# Side-chain replacements in a minibinder against FabG1

A tyrosine on one helix of the bacterial 3-oxoacyl-[acyl-carrier-protein] reductase FabG1 is the most distinctive residue of this site, an aromatic ring among proline, alanine and valine neighbours.

Target sequence: MNCAGIAPAVKTVGKDGAHPLAVFSKVVTVNLVGTFNMIRLAAEAMSRNAPEATGERGVLISTASVAAYDGQIGQAAYAASKGGVVGMTLPIARDLARSGIRNMTIAPGIFGTPMLFAMPQEVQDALAAGVPFPSRLGTPADYAKLVQQILTNEMLNGEVIRLDGAIRLAPK

Starting minibinder, 76 residues: MTLKELKQKLLAARTQEELIDAVADIYEYAQEEAEKAGRGGIFDDVVLALSPRIEDGENQIKPAMVFVSEADIKDN

Folding the sequences together gives this model.
């Protein structure tokens, strides 16, 4: 999981000139193309499973980010990559509907990570204070609770759910 | 825990609380692996492929497949 406040920022035009295109391309390839590659291979494998009584063969759950919506200065590549994950969620769900495979995306807000927990406590506290409610960092349990709800409610399909305590990221 | 052990924990889950715990552990594992690979801050591609199941009148959900990284997915 990526926290927007931790990622190195590269502006569209910076002190050293235009954003290196290779850096932009790498981020898109890893995050967006990599996610689609996992989706297509997992979907093919799942399509060989016998369906449950409802016709469902399973659900794919991918991870985007609130940066897809609230992208910050220096995050053009990251935001584009996660925006692509958001954008492909519905068409993939429609592609897979005949196979009984659902497709969902979770867009986390500011979640605690090992890198974030290694930072000074005052940095952690400031990030947590920016979350309207609950005024704390998101946790793996928060993510997992939503996964469990997606599993138990097959009408959740082709949708992206922000999991973020109502945060909207400031420009910086 | 290894990814194999995490997948086994997920497959063994019988209650909603056990499922939540297992998924949380897999998510945390994926965060740690991304940071170890030097991708911290720019990459997270967790994709969960789960199959719901209802067994013997109990409303238990058992995942059939879990994919955390490209290495978990065999080519066709």
């Amino acid at each position: 999981m990526n926290c927007a406040g931790i990622a190195p920022a590269v502006k569209t035009v910076g002190k050293d000139g235009a954003h290196p295109l290779a850096v932009f391309s790498k981020v898109v390839t890893v995050n967006l193309v990599g996610t689609f590659n996992m989706i297509r291979l997992a979907a093919e494998a799942m399509s060989r499973n016998a369906p449950e009584a409802t016709g469902e063969r399973g659900v794919l759950i991918s991870t985007a980010s609130v940066a897809a919506y609230d992208g910050q200065i220096g995050q053009a590549a990251y935001a584009a990559s996660k925006g692509g994950v958001v954008g492909m969620t519905l068409p993939i769900a429609r592609d897979l509907a005949r196979s009984g495979i659902r497709n969902m995306t979770i867009a986390p807000g500011i979640f605690g990570t090992p890198m974030l927990f290694a930072m000074p406590q005052e940095v952690q506290d400031a990030l947590a204070a920016g979350v309207p409610f609950p005024s704390r960092l998101g946790t793996p349990a928060d993510y997992a609770k939503l996964v469990q709800q997606i599993l138990t409610n097959e009408m959740l399909n082709g949708e992206v759910i922000r999991l973020d305590g109502a945060i909207r990221l400031a420009p910086k | 825990m290894t990814l194999k052990e995490l997948k086994q924990k997920l497959l063994a889950a019988r209650t909603q609380e056990e499922l939540i715990d297992a998924v949380a552990d897999i998510y945390e594992y994926a965060q740690e692996e991304a940071e170890k690979a030097g991708r911290g801050g720019i990459f997270d591609d967790v994709v969960l492929a789960l199959s719901p199941r209802i067994e013997d009148g109990e409303n238990q959900i058992k995942p059939a497949m879990v994919f955390v990284s490209e290495a978990d997915i065999k080519d066709n």

All structures and outcomes described here are model predictions, and none comes from an experiment.

The tyrosine is target Y143. In the starting complex, binder helix 2 lies against the target helix that carries it, from P140 to L151. Binder strand 1 pairs with the target backbone at V59 and I61, and the loop before that strand reaches target V30, N31 and K82. Binder strand 2 and helix 3 cover the target helix from N37 to M46. Each design makes one replacement in the running best, initially the starting sequence, and is compared with it.

## 1. L50->Y

With L50->Y in binder strand 1, predicted binding is essentially unchanged, and leucine stays. Tyrosine keeps the backbone pairing with target V59 and the contact with L151, and also reaches I61 and V147. Meanwhile binder L48 loses target V147 and binder I61 loses target L151, so the ring may simply take over its neighbours' packing.

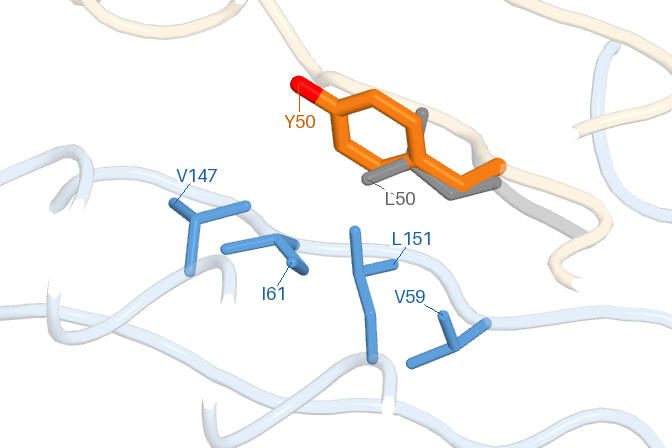
L50->Y with target V59, I61, V147 and L151, showing the old side chain in gray, the new one in orange and target residues in blue. These views use one predicted model apiece and draw its polar contacts as dashes; the text counts only contacts that most of the models share.

## 2. F43->P

The loop replacement F43->P scores above the starting design and becomes the running best. Phenylalanine rests on target V30, whereas proline only grazes T63. Next door, binder D44 gains packing against target Y78 and K82. Proline restricts the backbone, so the benefit plausibly comes from a loop shape that presents D44 better.

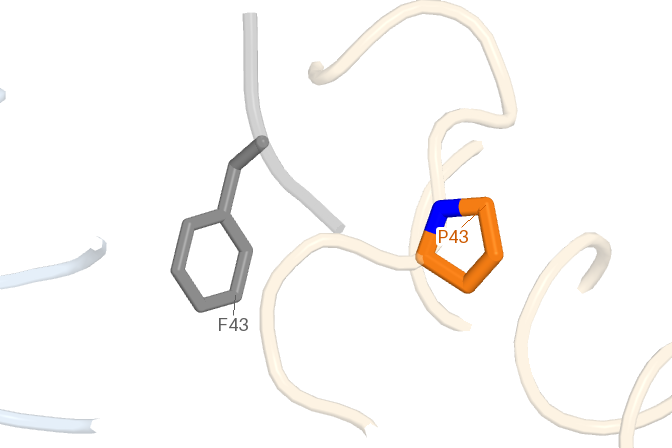
F43->P, with the old binder laid onto the new pose and no target residue near enough to draw.

## 3. R39->L

R39->L, in the same binder loop, is predicted to be harmful. Arginine has no consistent partner, and leucine only brushes target A7 and V30. Binder D44 loses its contacts with target Y78 and its backbone hydrogen bond to K82. New hydrogen bonds to target T35 and M115 appear elsewhere, but apparently do not make up for the disturbed loop.

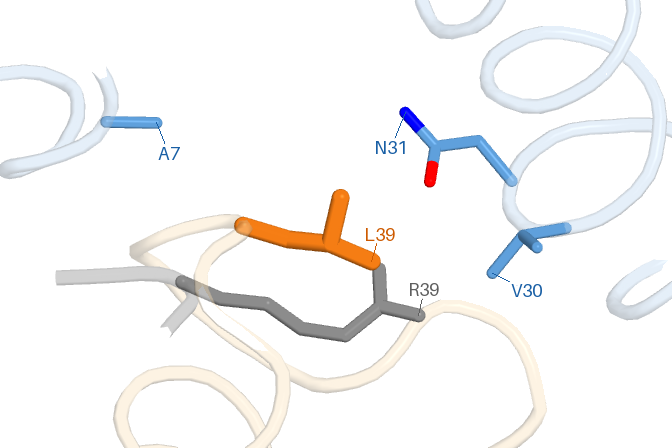
R39->L with target A7, V30 and N31.

## 4. A24->L

A24->L in binder helix 2 scores far below the running best. Alanine sits against target P140, and with leucine the binder cannot be placed reliably. There are no new contacts to interpret, but a likely reason is that the helices approach too closely here to admit a bulky side chain.

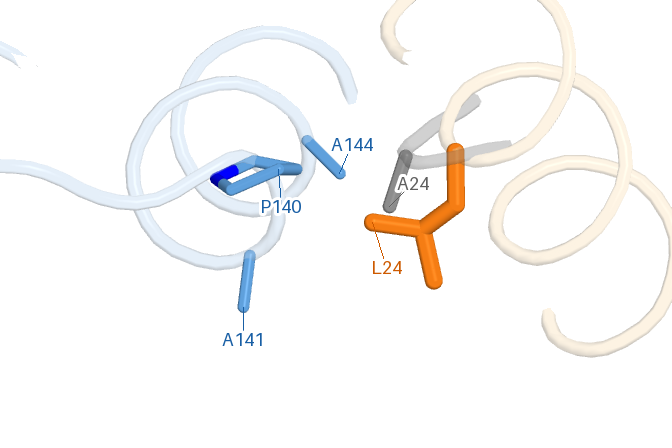
A24->L near target P140, A141 and A144.

## 5. V23->N

The design with V23->N, in binder helix 2, comes out behind in the prediction. Valine meets target A144 and V147, while asparagine retains only A144. Binder D44 and I61 also lose contacts. A polar amide is probably a poor substitute for valine's methyl groups on this nonpolar patch.

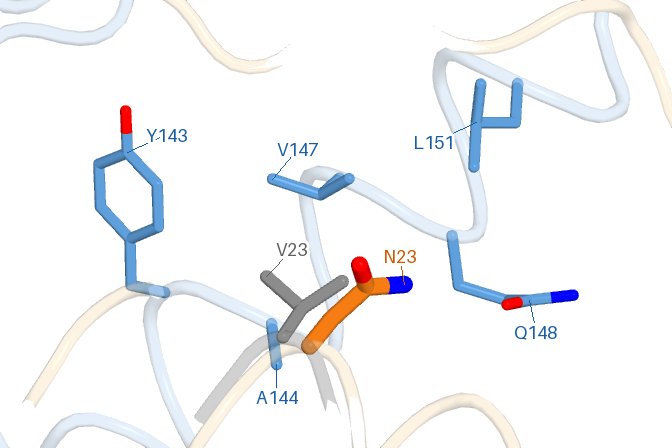
V23->N among target Y143, A144, V147, Q148 and L151.

## 6. V23->A

Predicted binding is reduced by V23->A at the same binder position. Alanine keeps target A144 but falls short of V147, and contacts gained along the binder's loop and strand 1 do not compensate. Together with the asparagine result, this suggests that the position needs enough nonpolar bulk to reach V147.

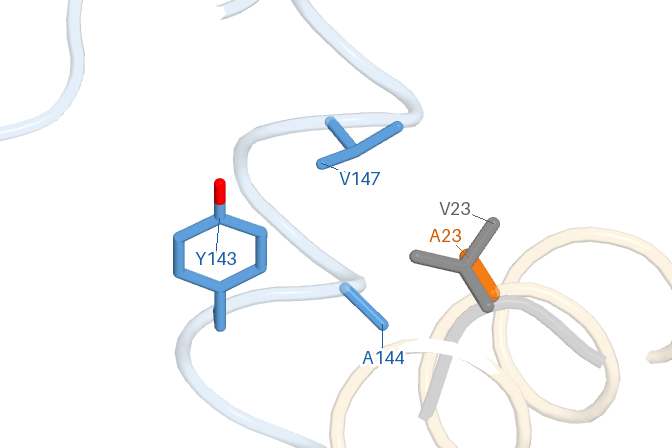
V23->A with target Y143, A144 and V147.

## 7. L48->V

L48->V in binder strand 1 scores below the running best. The backbone still pairs with target I61, but the shorter side chain no longer reaches V147, and several contacts shift elsewhere. Although valine generally suits strands, leucine's extra length seems to matter more, since it links the strand pairing to the target helix.

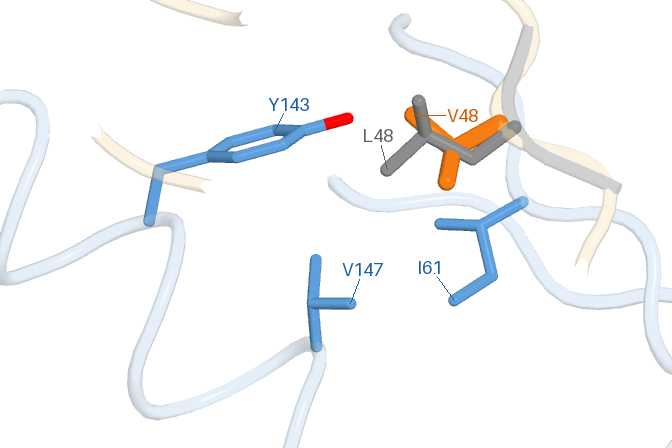
L48->V with target I61, Y143 and V147.

## 8. Y27->S

With Y27->S in binder helix 2, predicted binding is greatly reduced. The tyrosine lies against target P140 and Y143, whereas serine makes only glancing contact with Y143. Aromatic rings pack well against both proline and other aromatics, so removing this one probably leaves a gap. Binder D44 also loses hydrogen bonds to target Y78 and K82.

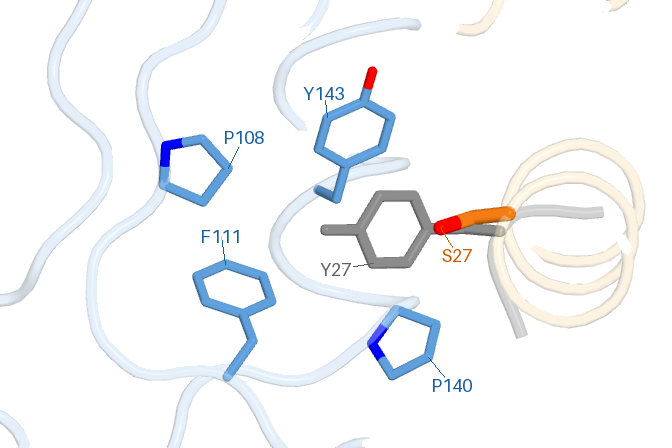
Y27->S with target P108, F111, P140 and Y143.

## 9. R53->K

R53->K in binder strand 1 is predicted to be harmless, but brings no gain and is not carried forward. Both side chains only skim target E52. Each is long and positively charged, which may explain why they are interchangeable beside this acidic loop residue.

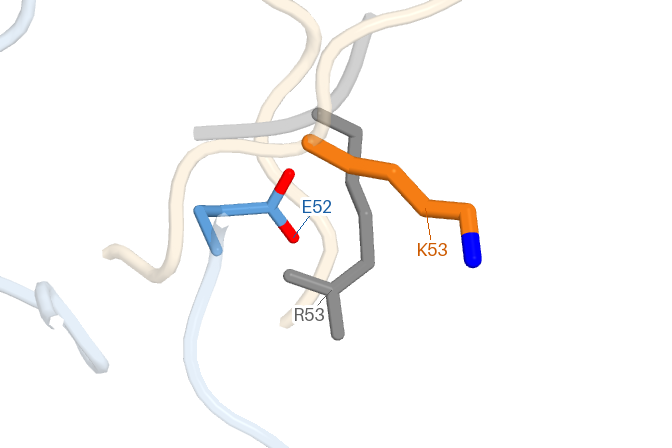
R53->K beside target E52.

## 10. E32->D

The helix 2 replacement E32->D scores about level with the running best, so the binder keeps glutamate. Either acid has just a marginal contact with target P114, and shortening the side chain presumably costs little. A new backbone hydrogen bond from binder I54 to target E52 brings no evident advantage.

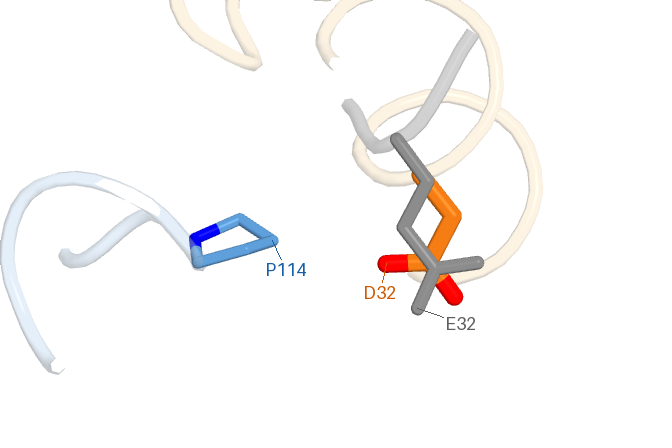
E32->D beside target P114.

## 11. Q31->D

Q31->D, in binder helix 2, comes out behind in the prediction. Glutamine hydrogen-bonds to the backbone of target G112, while aspartate rests against T113 instead. Binder D44 also loses hydrogen bonds to target Y78 and K82. The cost could lie in the lost bonds or in placing a short, charged side chain against this target loop, and this design alone cannot separate them.

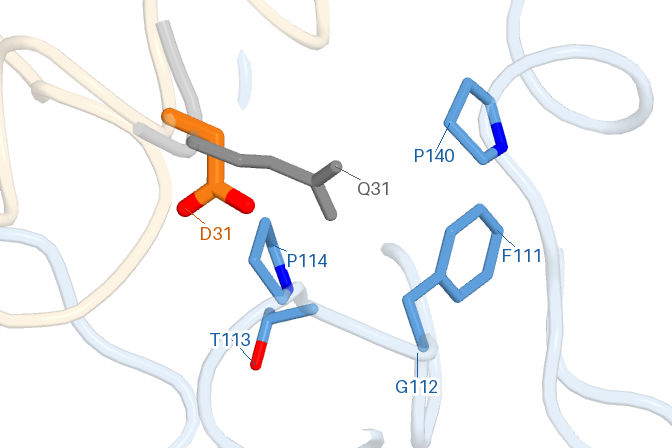
Q31->D with target F111, G112, T113, P114 and P140.

## 12. V46->L

Predicted binding is improved by V46->L, just before binder strand 1, and this design becomes the running best. Valine is only loosely in touch with target I61, S62 and T63. Leucine packs against target Y143, and its backbone hydrogen-bonds to T63. The longer side chain appears to bridge to the ring while settling the main chain against the target strand.

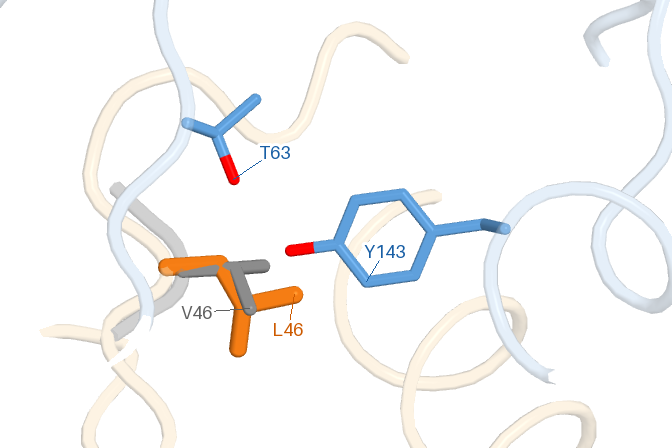
V46->L with target T63 and Y143.

## 13. I54->Y

I54->Y in binder strand 1 leaves predicted binding much the same and is not kept. Both residues lie against target E52 and make a backbone hydrogen bond to it. Tyrosine also reaches target T54, but extra contact with this polar stretch seems to be worth little.

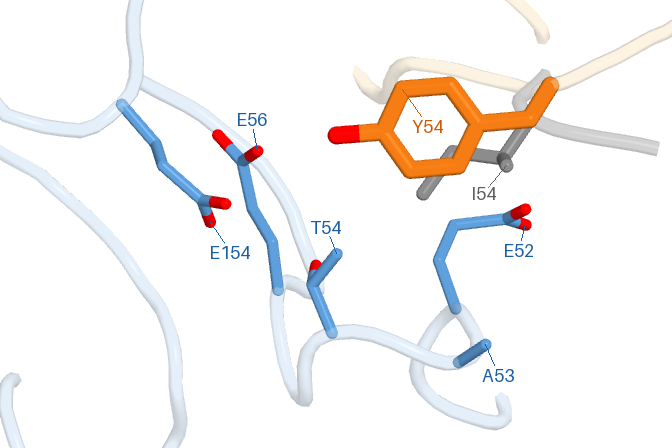
I54->Y with target E52, A53, T54, E56 and E154.

## 14. L48->R

The strand 1 replacement L48->R is predicted to be very harmful. The binder's leucine pairs with target I61 through its backbone and meets V147 with its side chain, whereas the arginine design has no dependable bound arrangement. Burying a long, charged group in nonpolar surroundings is the likely problem. Given the milder loss with valine, both size and hydrophobicity appear to count.

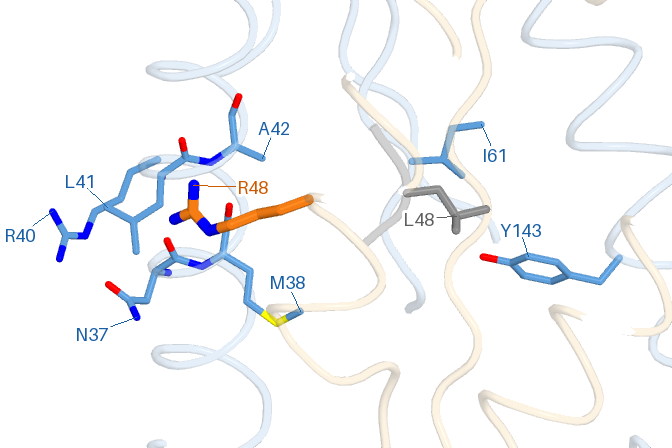
L48->R laid onto the earlier design's pose, with target residues including M38, L41, I61 and Y143.

## 15. N59->V

N59->V in binder strand 2 comes out ahead in the prediction and joins the running best. Asparagine makes no lasting contact, while valine packs against target T152. Binder L19 also gains target L151 and binder V23 gains target Y143, though some other contacts disappear. Valine favors strands and can meet threonine's methyl group, and either property could contribute.

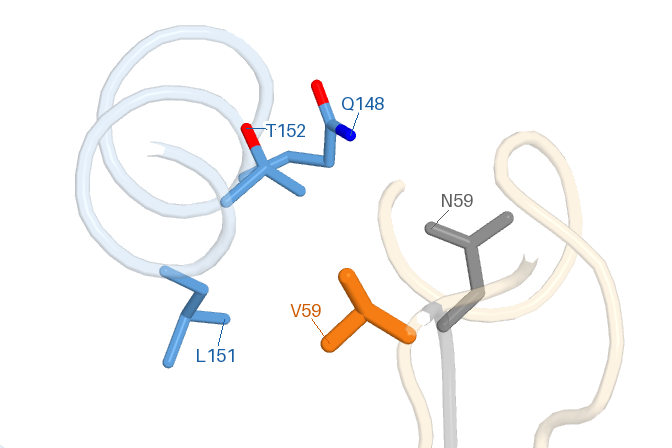
N59->V with target Q148, L151 and T152.

## 16. E70->Y

With E70->Y in binder helix 3, the design scores below the running best. Glutamate lies along target G34 and M38 and hydrogen-bonds to N37, and tyrosine keeps only G34. A rigid ring probably cannot follow this helix surface and reach the asparagine as the flexible acid does.

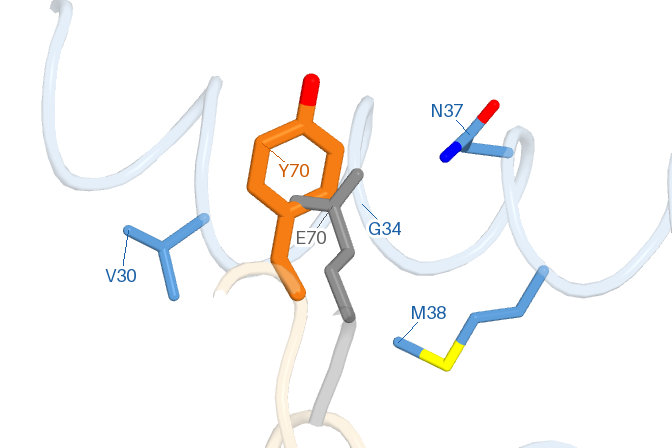
E70->Y with target V30, G34, N37 and M38.

## 17. P43->T

The binder loop replacement P43->T reduces predicted binding, so proline stays. Both residues scarcely reach target T63. Binder L46 gains backbone pairing with that residue, while binder V23 loses target Y143. These contacts do not clearly explain the result, but proline's advantage over both phenylalanine and threonine fits a role in shaping the loop.

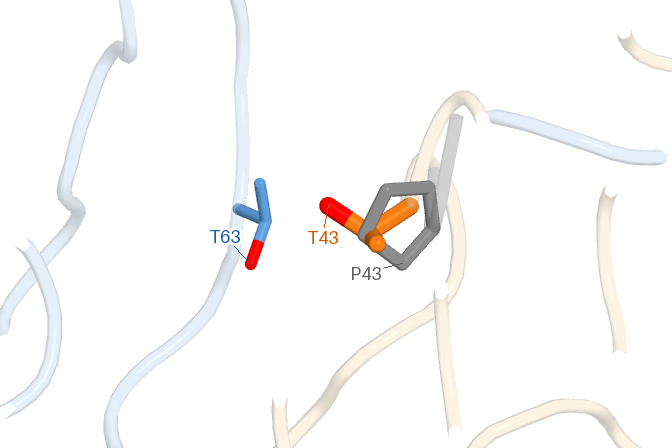
P43->T beside target T63.

## 18. Q31->I

Q31->I in binder helix 2 roughly ties with the running best in the prediction and is not carried forward. The hydrogen bond to target G112 gives way to packing against P114. That bond therefore seems dispensable when a nonpolar contact replaces it, a trade that the charged aspartate is poorly suited to make.

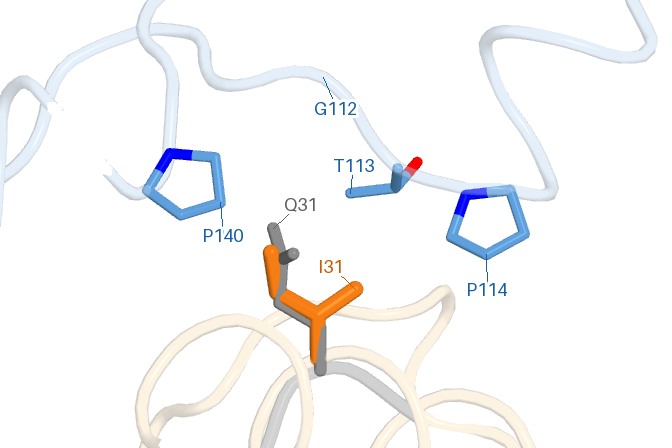
Q31->I with target G112, T113, P114 and P140.

## The overall best design

The best design is design 15, which carries F43->P, V46->L and N59->V. It scores far above the starting design, and its interface is predicted with confidence.

Final sequence: MTLKELKQKLLAARTQEELIDAVADIYEYAQEEAEKAGRGGIPDDLVLALSPRIEDGEVQIKPAMVFVSEADIKDN

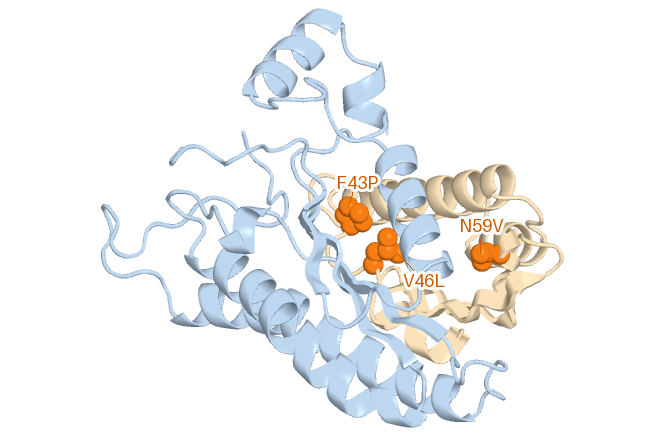
The whole final complex, with the target in pale blue, the binder in pale orange and side chains that differ from the start as orange spheres.

## What this target wants from a binder

The predictions favor closely fitted nonpolar side chains along the target helix from P140 to T152. On the binder, that means a small A24 against P140, an aromatic Y27 across P140 and Y143, L46 reaching Y143, V23 and L48 reaching V147, and V59 against T152.

Around this core, the favored models pair the backbones of binder L48 and L50 with target I61 and V59. They prefer proline at binder position 43, beside a D44 that hydrogen-bonds to target Y78 and forms a salt bridge with K82. Several lower-scoring designs lose D44 contacts, although no replacement tests that residue directly. Binder position 31 accepts glutamine or isoleucine, and position 70 does better with a glutamate reaching target N37 than with tyrosine. Binder positions 32, 50, 53 and 54 each tolerate the one alternative tried.

The predictions argue most strongly against bulk at binder position 24, loss of the ring at 27 and a charged side chain at 48. They also disfavor a smaller or polar residue at 23, a shorter one at 48, aspartate at 31 and leucine at 39.